Researcher: The target is a cupin domain-containing protein from Myxococcota: MQIGHGPPSRRQAMFGGHGEVLVWDLLAGQPAAPFTSVLSCVLEAGGHVGRHVQQRDSEIVVGLTGCGEATVDGRAQPFGPGTVVFLPFRSTLELRNERADAPLRYLIVKATPAASEPKPAPARDDEPPER

The starting antibody Fv, numbered sequentially along each chain, is: VH: QVQLQQSDAELVKPGASVKISCKASGYTFTNYNTHWAKQKPEQGLEWIGYIDPKYGVTKYNEKFKGKATLTADKSSSTAYMQLNSLTSEDSAVYFCKREGLDHWGQGTTLTVSS VL: DIQMTQSPASLSVSVGETVTITCRASENIDDDVAWYQQKQGKSPQLLVYATYYLEDGVPSRFSGSGSGTQYSLKINSLQSEDFGSYYCQHLFENSYTFGGGTRLEIK

Backbone model:
């Protein structure tokens, strides 16, 4: 696996955002349980990946180069080299490139959610205790 | 405790317009897109579109452009869908849904009858 | 947009039987398929996400499978509470297409 090896997928206006995202699938379907994907991504200058829910996996997003903003569950934070963001399954992510003159480069590592991941409060208070 | 509460059933005449509401509670409304779907009595589900309530950005299924208009009111945590120029083909149950895999409204039945 | 073709449209089966419902995508998709159960008069309830994974609280007699353009929901040893309608949905990058549904009825 090498970053930038082979042609990327080119995606426009992801999740209602704007600008181009280049995506390299570094696993390319190879088995790596519990990991489901490793993606190298480039969000073009001024680009925006719109807010979306993690529908399948938990993710770690690692900033490589550039300067941007990651919003996780509505809470914005700076995103750049060395920034590490954890996205539990069903959390939301929005990502903006704050540079008008340079790309934002990052990695995404996806894995199946662990059984021990934090859960919302129980759905009903009347659920039997032995459950 | 995430809840999406939809407005009551509507009985309307052909040619009218209707506005269906979807009030969110138990979560931060502006953190999630709100989706809408149509279900005819014959059990087909069709995606209509969504609204991003933070920015007011919408996306529509091409089939529903011109038929449906999606809006949101951040101060009341309520999404709205207006359906225009109603015909009997618009008679259906309409659902709102928070973006993701779960959390549906209870549905609003629309009957268009002369 | 990606089309999801679900079959069969209806099934008449008995308690204890095993049922398979299929969805075909109009092009290869990346296993971003959800399955829902809907009881009459109720909203859909999630059963399976990302093709394979059961939602919490869903009985293990339900399972999902598939890849590429072909996806399936299997129900082993049907119970009386399993009758109702089932839908697949593709959920990927602003694609939110539903299958046409399958009504599962008591024989």
């Amino acid at each position: 696996m090498q970053i930038g090896h082979g042609p990327p997928s080119r995606r426009q206006a992801m999740f209602g955002g704007h600008g181009e995202v280049l995506v390299w699938d570094l696993l390319a379907g190879q088995p790596a349980a519990p990991f489901t994907s490793v993606l190298s991504c480039v969000l073009e200058a001024g680009g925006h990946v719109g807010r979306h829910v993690q529908q399948r996996d938990s993710e770690i997003v690692v900033g490589l180069t550039g300067c941007g903003e990651a919003t996780v569950d509505g809470r914005a934070q700076p995103f750049g080299p060395g920034t590490v963001v954890f996205l539990p399954f069903r959390s939301t992510l929005e990502l903006r490139n704050e540079r008008a003159d340079a790309p934002l480069r990052y990695l995404i590592v996806k894995a199946t959610p662990a059984a021990s991941e934090p859960k919302p409060a129980p759905a009903r208070d009347d659920e039997p205790p032995e459950r | 405790q995430v809840q999406l509460q939809q407005s009551d059933a509507e009985l309307v005449k052909p040619g009218a317009s209707v506005k269906i509401s979807c009030k969110a509670s138990g979560y931060t409304f502006t953190n999630y897109n709100t989706h809408w779907a149509k279900q005819k009595p014959e059990q087909g589900l069709e995606w209509i579109g969504y609204i991003d309530p933070k920015y007011g950005v919408t996306k529509y299924n091409e089939k529903f452009k011109g038929k449906a208009t999606l809006t949101a009111d951040k101060s009341s945590s309520t999404a709205y869908m207006q359906l225009n120029s109603l015909t009997s083909e618009d008679s259906a149950v309409y659902f709102c849904k928070r973006e993701g895999l779960d959390h549906w409204g209870q549905g609003t039945t629309l009957t268009v009858s002369s | 947009d990606i089309q999801m073709t679900q079959s069969p449209a209806s099934l008449s089966v008995s308690v204890g039987e095993t049922v398979t419902i299929t969805c075909r995508a109009s092009e290869n998709i990346d296993d971003d398929v959800a399955w829902y159960q809907q009881k009459q008069g109720k909203s859909p309830q999630l059963l399976v996400y990302a093709t394979y994974y059961l939602e919490d609280g869903v009985p293990s007699r339900f399972s999902g499978s598939g890849s590429g353009t072909q996806y399936s929901l299997k129900i082993n040893s049907l119970q009386s509470e399993d009758f109702g309608s089932y839908y697949c949905q593709h959920l990927f990058e602003n694609s939110y297409t539903f299958g046409g549904g399958t009504r599962l009825e008591i024989k």

Modeller: Every structure and effect here is predicted, and none is measured.

Researcher: What does light Asp32 to Tyr do in CDR-L1?

Modeller: Computed binding goes down. The aspartate forms a salt bridge with target Arg56, whereas the mutant cannot be placed reliably on the target. Replacing a small acid with a bulky neutral ring probably suits that spot poorly. The starting design remains the parent.

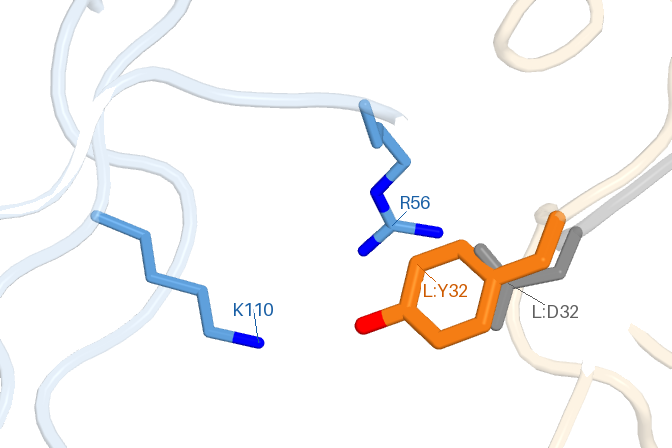
Light Asp32 to Tyr is overlaid on the parent's pose near target Arg56 and Lys110, with the old side chain gray, the new one orange and target residues blue. Dashes in these pictures mark polar contacts in a single prediction; the text goes by what most predictions agree on, which may be fewer bonds.

Researcher: And light Asp56 to Phe, in CDR-L2?

Modeller: Computed binding is essentially unchanged. The aspartate only grazes target Lys119, and the phenylalanine finds no lasting partner, so little seems to depend on this side chain. Elsewhere, light Leu91 gains packing against target Gln55, while heavy Asn31 loses its hydrogen bond to the backbone of target Asp73. The edit is not kept.

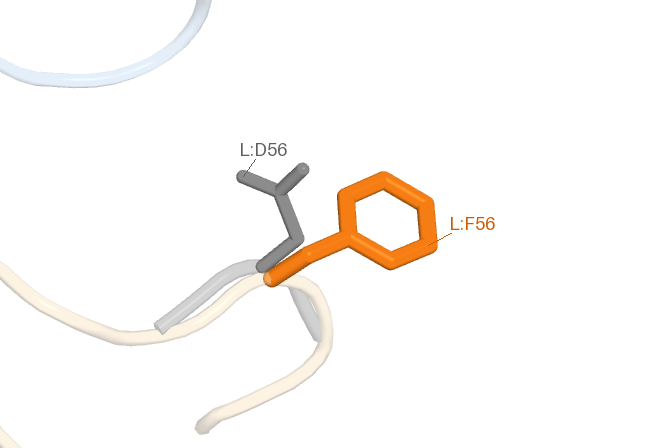
Light Asp56 to Phe is shown with the parent overlaid on the mutant's pose and no target residue near enough to draw.

Researcher: What about light Tyr96 to Leu, in CDR-L3?

Modeller: The edit is computed to be favorable, and this mutant becomes the parent. Neither side chain holds a steady contact with the target, so the effect is probably indirect, perhaps because the smaller leucine lets nearby loops settle differently. Target Arg51 gains a salt bridge from heavy Glu99 and a hydrogen bond to its backbone from light Asn94, and light Leu91 rests against target Gln55. In exchange, heavy Tyr32 leaves target Val53, and light Asp32 loses its bridge to target Arg56.

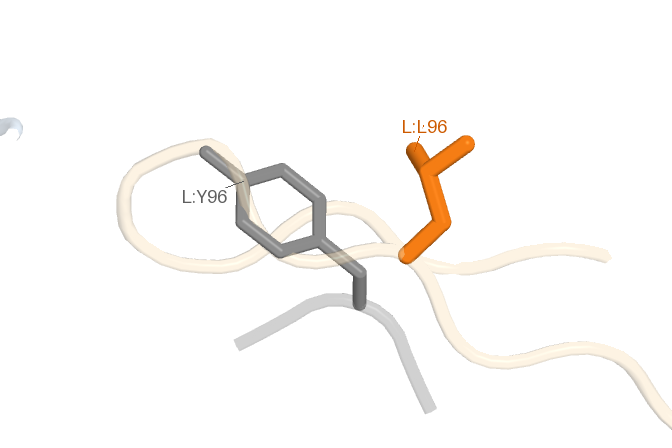
Light Tyr96 to Leu is shown with no target residue within drawing range.

Researcher: How does heavy Asn33 to Tyr fare in CDR-H1?

Modeller: Computed binding goes down sharply, so the parent stays. The asparagine hydrogen-bonds to target Arg51, and no dependable pose emerges with tyrosine. Several binder residues gather around that arginine, and a large ring may not fit where a short amide does.

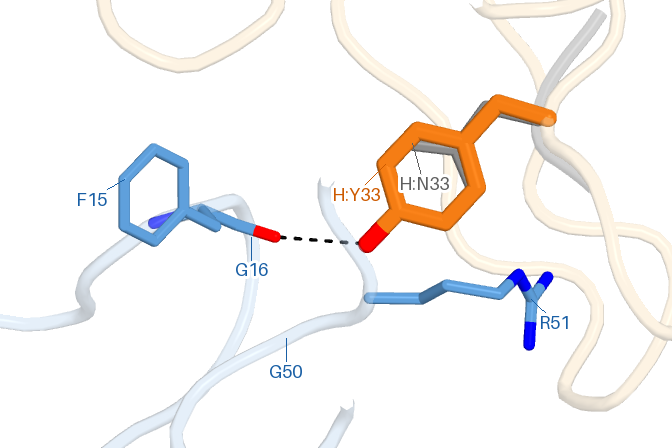
Heavy Asn33 to Tyr is shown with target Phe15, Gly16, Gly50 and Arg51.

Researcher: Suppose heavy Leu101 to Tyr, in CDR-H3, comes together with light Asp32 to Tyr?

Modeller: That pair is computed to be strongly unfavorable and is dropped. In the parent, heavy Leu101 lies against target Gln55 and Phe89, while light Asp32 just brushes that glutamine. The mutant has no trustworthy placement. Two larger rings might crowd this region, but the pair alone cannot tell us how the blame divides.

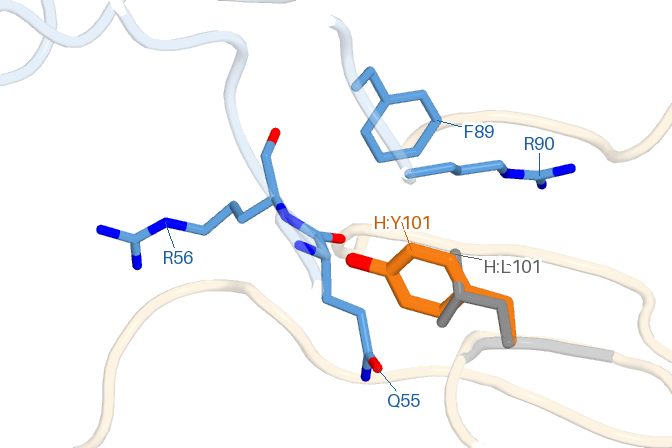
Heavy Leu101 to Tyr is overlaid on the parent's pose beside target Gln55, Arg56, Phe89 and Arg90.

Researcher: What happens with heavy Asn31 to Pro, in CDR-H1?

Modeller: Computed binding goes far down, and the asparagine stays. It hydrogen-bonds to target Arg51 through its backbone and to the backbone of target Asp73 through its side chain. The mutant's pose is too uncertain to read, but proline lacks that side-chain amide and restricts the loop's shape, either of which could matter.

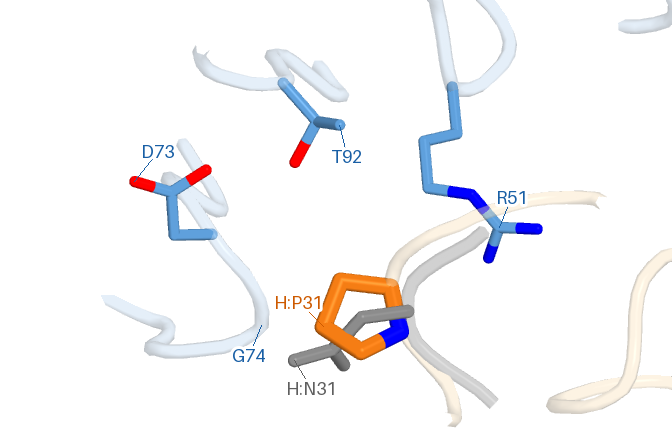
Heavy Asn31 to Pro is shown with target Arg51, Asp73, Gly74 and Thr92.

Researcher: And light Asp32 to Tyr by itself, on the current parent?

Modeller: It is computed to be very unfavorable and is set aside. The aspartate makes only a glancing contact with target Gln55 here, yet the mutant has no reliable pose. A lost salt bridge therefore cannot be the whole explanation; tyrosine's bulk or the missing negative charge may be responsible. This edit suffices for a large loss, which leaves the effect of heavy Leu101 to Tyr unknown.

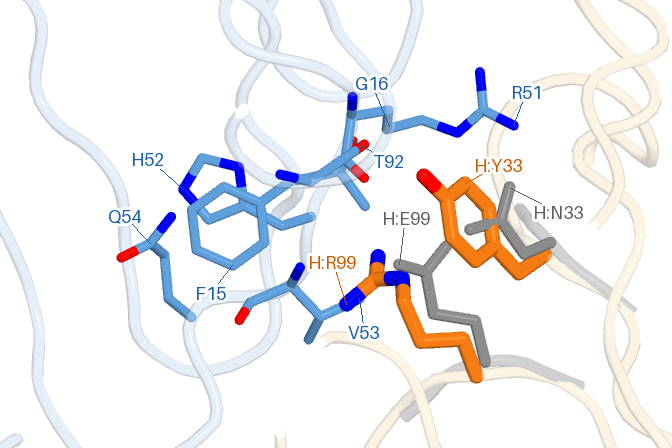
Heavy Glu99 to Arg and heavy Asn33 to Tyr are overlaid on the parent's pose near target Phe15, Arg51, Val53 and Thr92.

Researcher: Before that single edit in the series comes heavy Asn33 to Tyr with heavy Glu99 to Arg, in CDR-H3. What does that pair do to the same parent?

Modeller: Computed binding goes down steeply, and neither edit is kept. Both original residues engage target Arg51, heavy Asn33 by a hydrogen bond and heavy Glu99 by a salt bridge, and the glutamate also touches target Val53. No convincing pose remains. An arginine could repel target Arg51, but the tyrosine edit is already very costly alone, so the charge reversal cannot be judged separately. The parent is thus unchanged when it receives light Asp32 to Tyr, with the large computed loss just described.

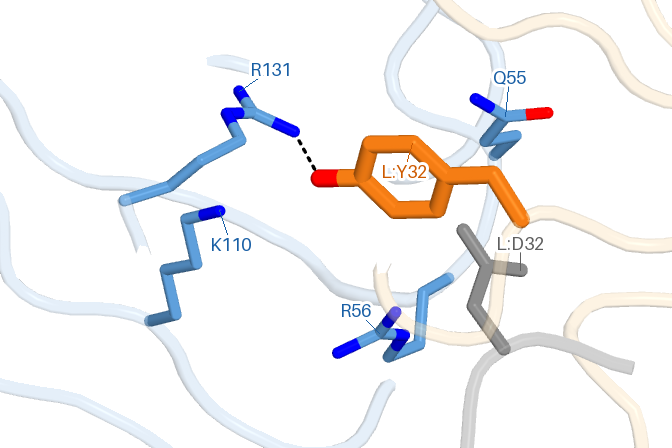
Light Asp32 to Tyr is shown with target Gln55, Arg56, Lys110 and Arg131.

Researcher: What comes of heavy Lys54 to Arg in CDR-H2, with light Thr51 to Ala in CDR-L2?

Modeller: Computed binding goes up, and both edits pass into the parent. The lysine scarcely reaches target Arg51 and Glu94. The arginine forms a salt bridge with that glutamate, although it also sits near the like charge of target Arg51. Light position 51 has no stable target contact before or after. Meanwhile, light Glu93 gains packing on target Met14 and a hydrogen bond to the backbone of target Phe15, and heavy Tyr55 loses its hold on target Glu94. The new bridge is a plausible contributor, but neither edit is tested alone.

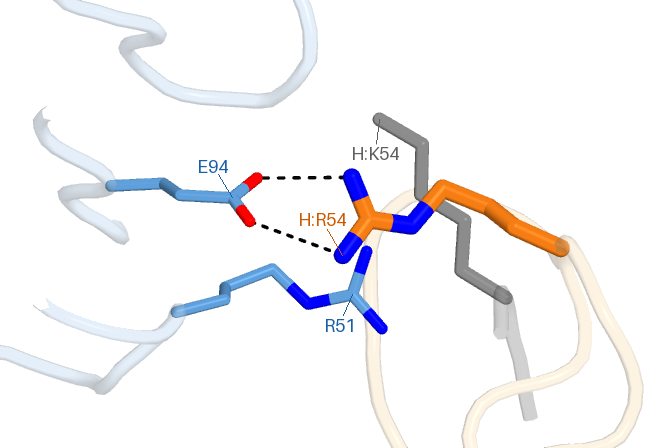
Heavy Lys54 to Arg is shown with target Arg51 and Glu94.

Researcher: How about heavy Asn31 to Pro with light Leu91 to Glu, in CDR-L3?

Modeller: Together they are computed to be highly unfavorable, so the parent stands. Heavy Asn31 links target Arg51 and Asp73, light Leu91 leans on target Gln55, and the mutant cannot be positioned with confidence. Putting a charge at a packing position may hurt, but the proline could account for the loss by itself.

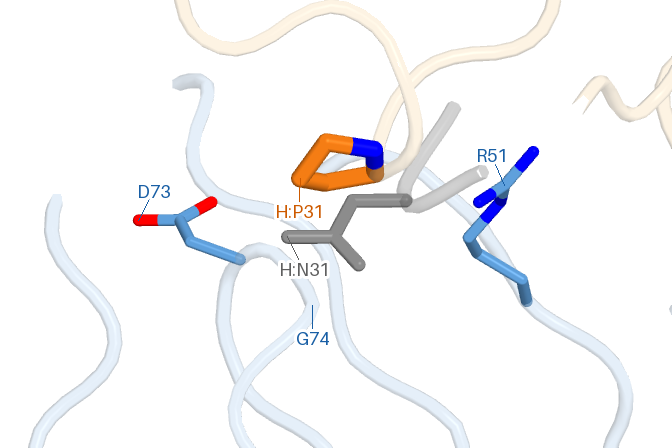
Heavy Asn31 to Pro is shown with target Arg51, Asp73 and Gly74.

Researcher: What does light Tyr53 to Asn do in CDR-L2?

Modeller: Computed binding goes up, making this mutant the parent. The tyrosine rests on target Pro118, whereas the asparagine has no persistent target contact, and the binder shifts on the target. Removing the ring may let the rest of the interface seat better, though the contacts themselves do not explain the gain.

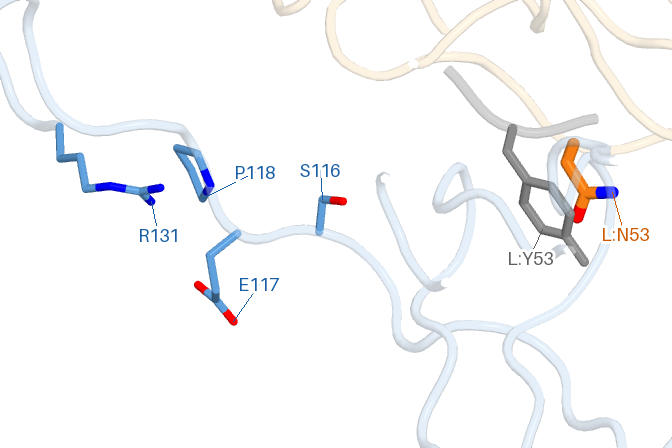
Light Tyr53 to Asn is shown with target Ser116, Glu117, Pro118 and Arg131.

Researcher: How does this parent respond to heavy Asn31 to Pro?

Modeller: Its computed binding goes down, and the edit is not carried forward. This time there is a readable, shifted pose. Proline keeps the backbone hydrogen bond to target Arg51 and nestles against target Asp73, Gly74 and Thr92, but loses the hydrogen bond to the aspartate's backbone. Heavy Tyr32 gains hydrogen bonds to target Asp73 and the backbone of target Arg90, and heavy Arg54 packs against target Arg51.

However, target Arg51 loses its hydrogen bond with the heavy Thr30 backbone and its salt bridge with heavy Asp52, and heavy Leu101 comes off target Gln55. The new contacts apparently fail to make up for the lost ones.

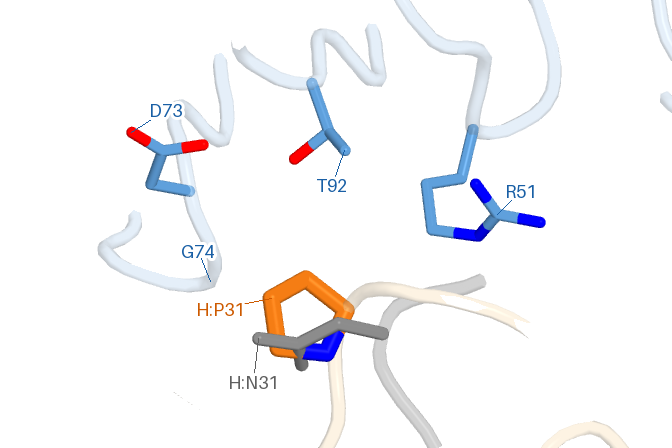
Heavy Asn31 to Pro is shown beside target Arg51, Asp73, Gly74 and Thr92.

Researcher: And if heavy Asn31 to Pro is combined with heavy Asn33 to Tyr?

Modeller: The combination is computed to be severely unfavorable, and both asparagines stay. Each hydrogen-bonds to target Arg51 in the parent, and the mutant yields no credible pose. Both edits lower computed binding separately, and there is no sign that one compensates for the other.

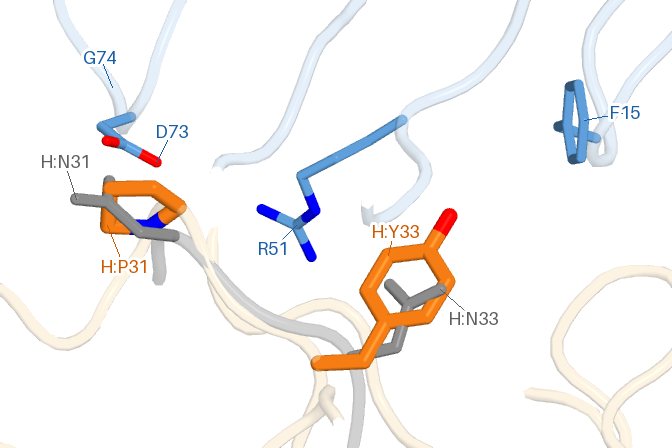
Heavy Asn31 to Pro and heavy Asn33 to Tyr are shown with target Phe15, Arg51, Asp73 and Gly74.

Researcher: What about light Asp32 to Tyr on this parent?

Modeller: Computed binding goes down a long way, and the aspartate is retained. It again forms a salt bridge with target Arg56 here, while the mutant's placement is uncertain. Tyrosine fares poorly whether or not the parent has that bridge, which suggests a broader preference for a small or acidic side chain.

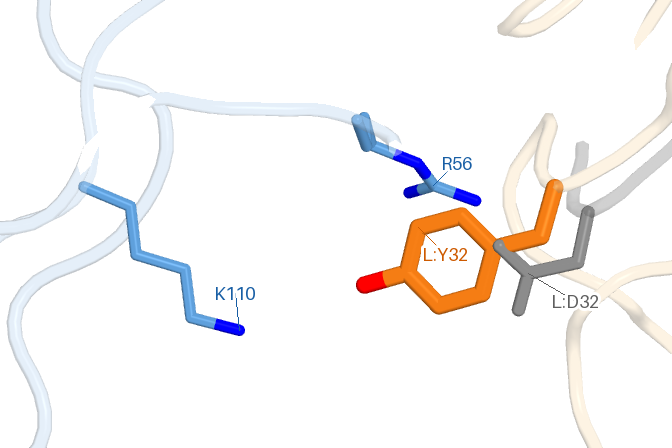
Light Asp32 to Tyr is overlaid on the parent's pose near target Arg56 and Lys110.

Researcher: Which design comes out best overall?

Modeller: The one carrying heavy Lys54 to Arg, light Thr51 to Ala, light Tyr53 to Asn and light Tyr96 to Leu. Its computed binding is far above that of the start, and its interface is predicted with confidence. Its sequence is: VH: QVQLQQSDAELVKPGASVKISCKASGYTFTNYNTHWAKQKPEQGLEWIGYIDPRYGVTKYNEKFKGKATLTADKSSSTAYMQLNSLTSEDSAVYFCKREGLDHWGQGTTLTVSS VL: DIQMTQSPASLSVSVGETVTITCRASENIDDDVAWYQQKQGKSPQLLVYAAYNLEDGVPSRFSGSGSGTQYSLKINSLQSEDFGSYYCQHLFENSLTFGGGTRLEIK

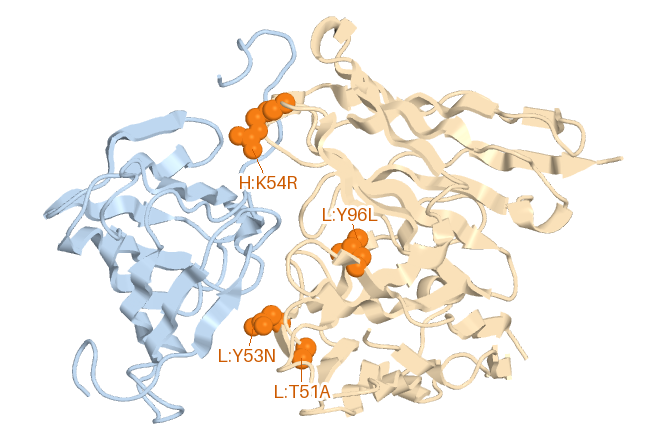
The whole final complex is shown with the target pale blue, the binder pale orange and the side chains that differ from the start as orange spheres.

Researcher: So what does this target want from a binder?

Modeller: The predictions favor short polar and acidic partners for its arginines. Target Arg51 is held by the backbones of heavy Thr30 and Asn31, the amide of heavy Asn33 and the acid of heavy Asp52. Target Arg56 pairs with light Asp32, and target Arg90 with heavy Asp102 and light Glu55. In the other direction, heavy Arg54 supplies a positive charge for target Glu94.

Packing completes the modelled interface: heavy Tyr32 against target Val53 and Thr92, heavy Leu101 and light Tyr49 against target Phe89, light Leu91 against target Gln55, and light Glu93 and Asn94 against target Phe15.

The predictions also favor the smaller leucine and asparagine over tyrosine at light 96 and 53, respectively, even without direct contact. They argue against tyrosine at light 32 or heavy 33, and against proline at heavy 31.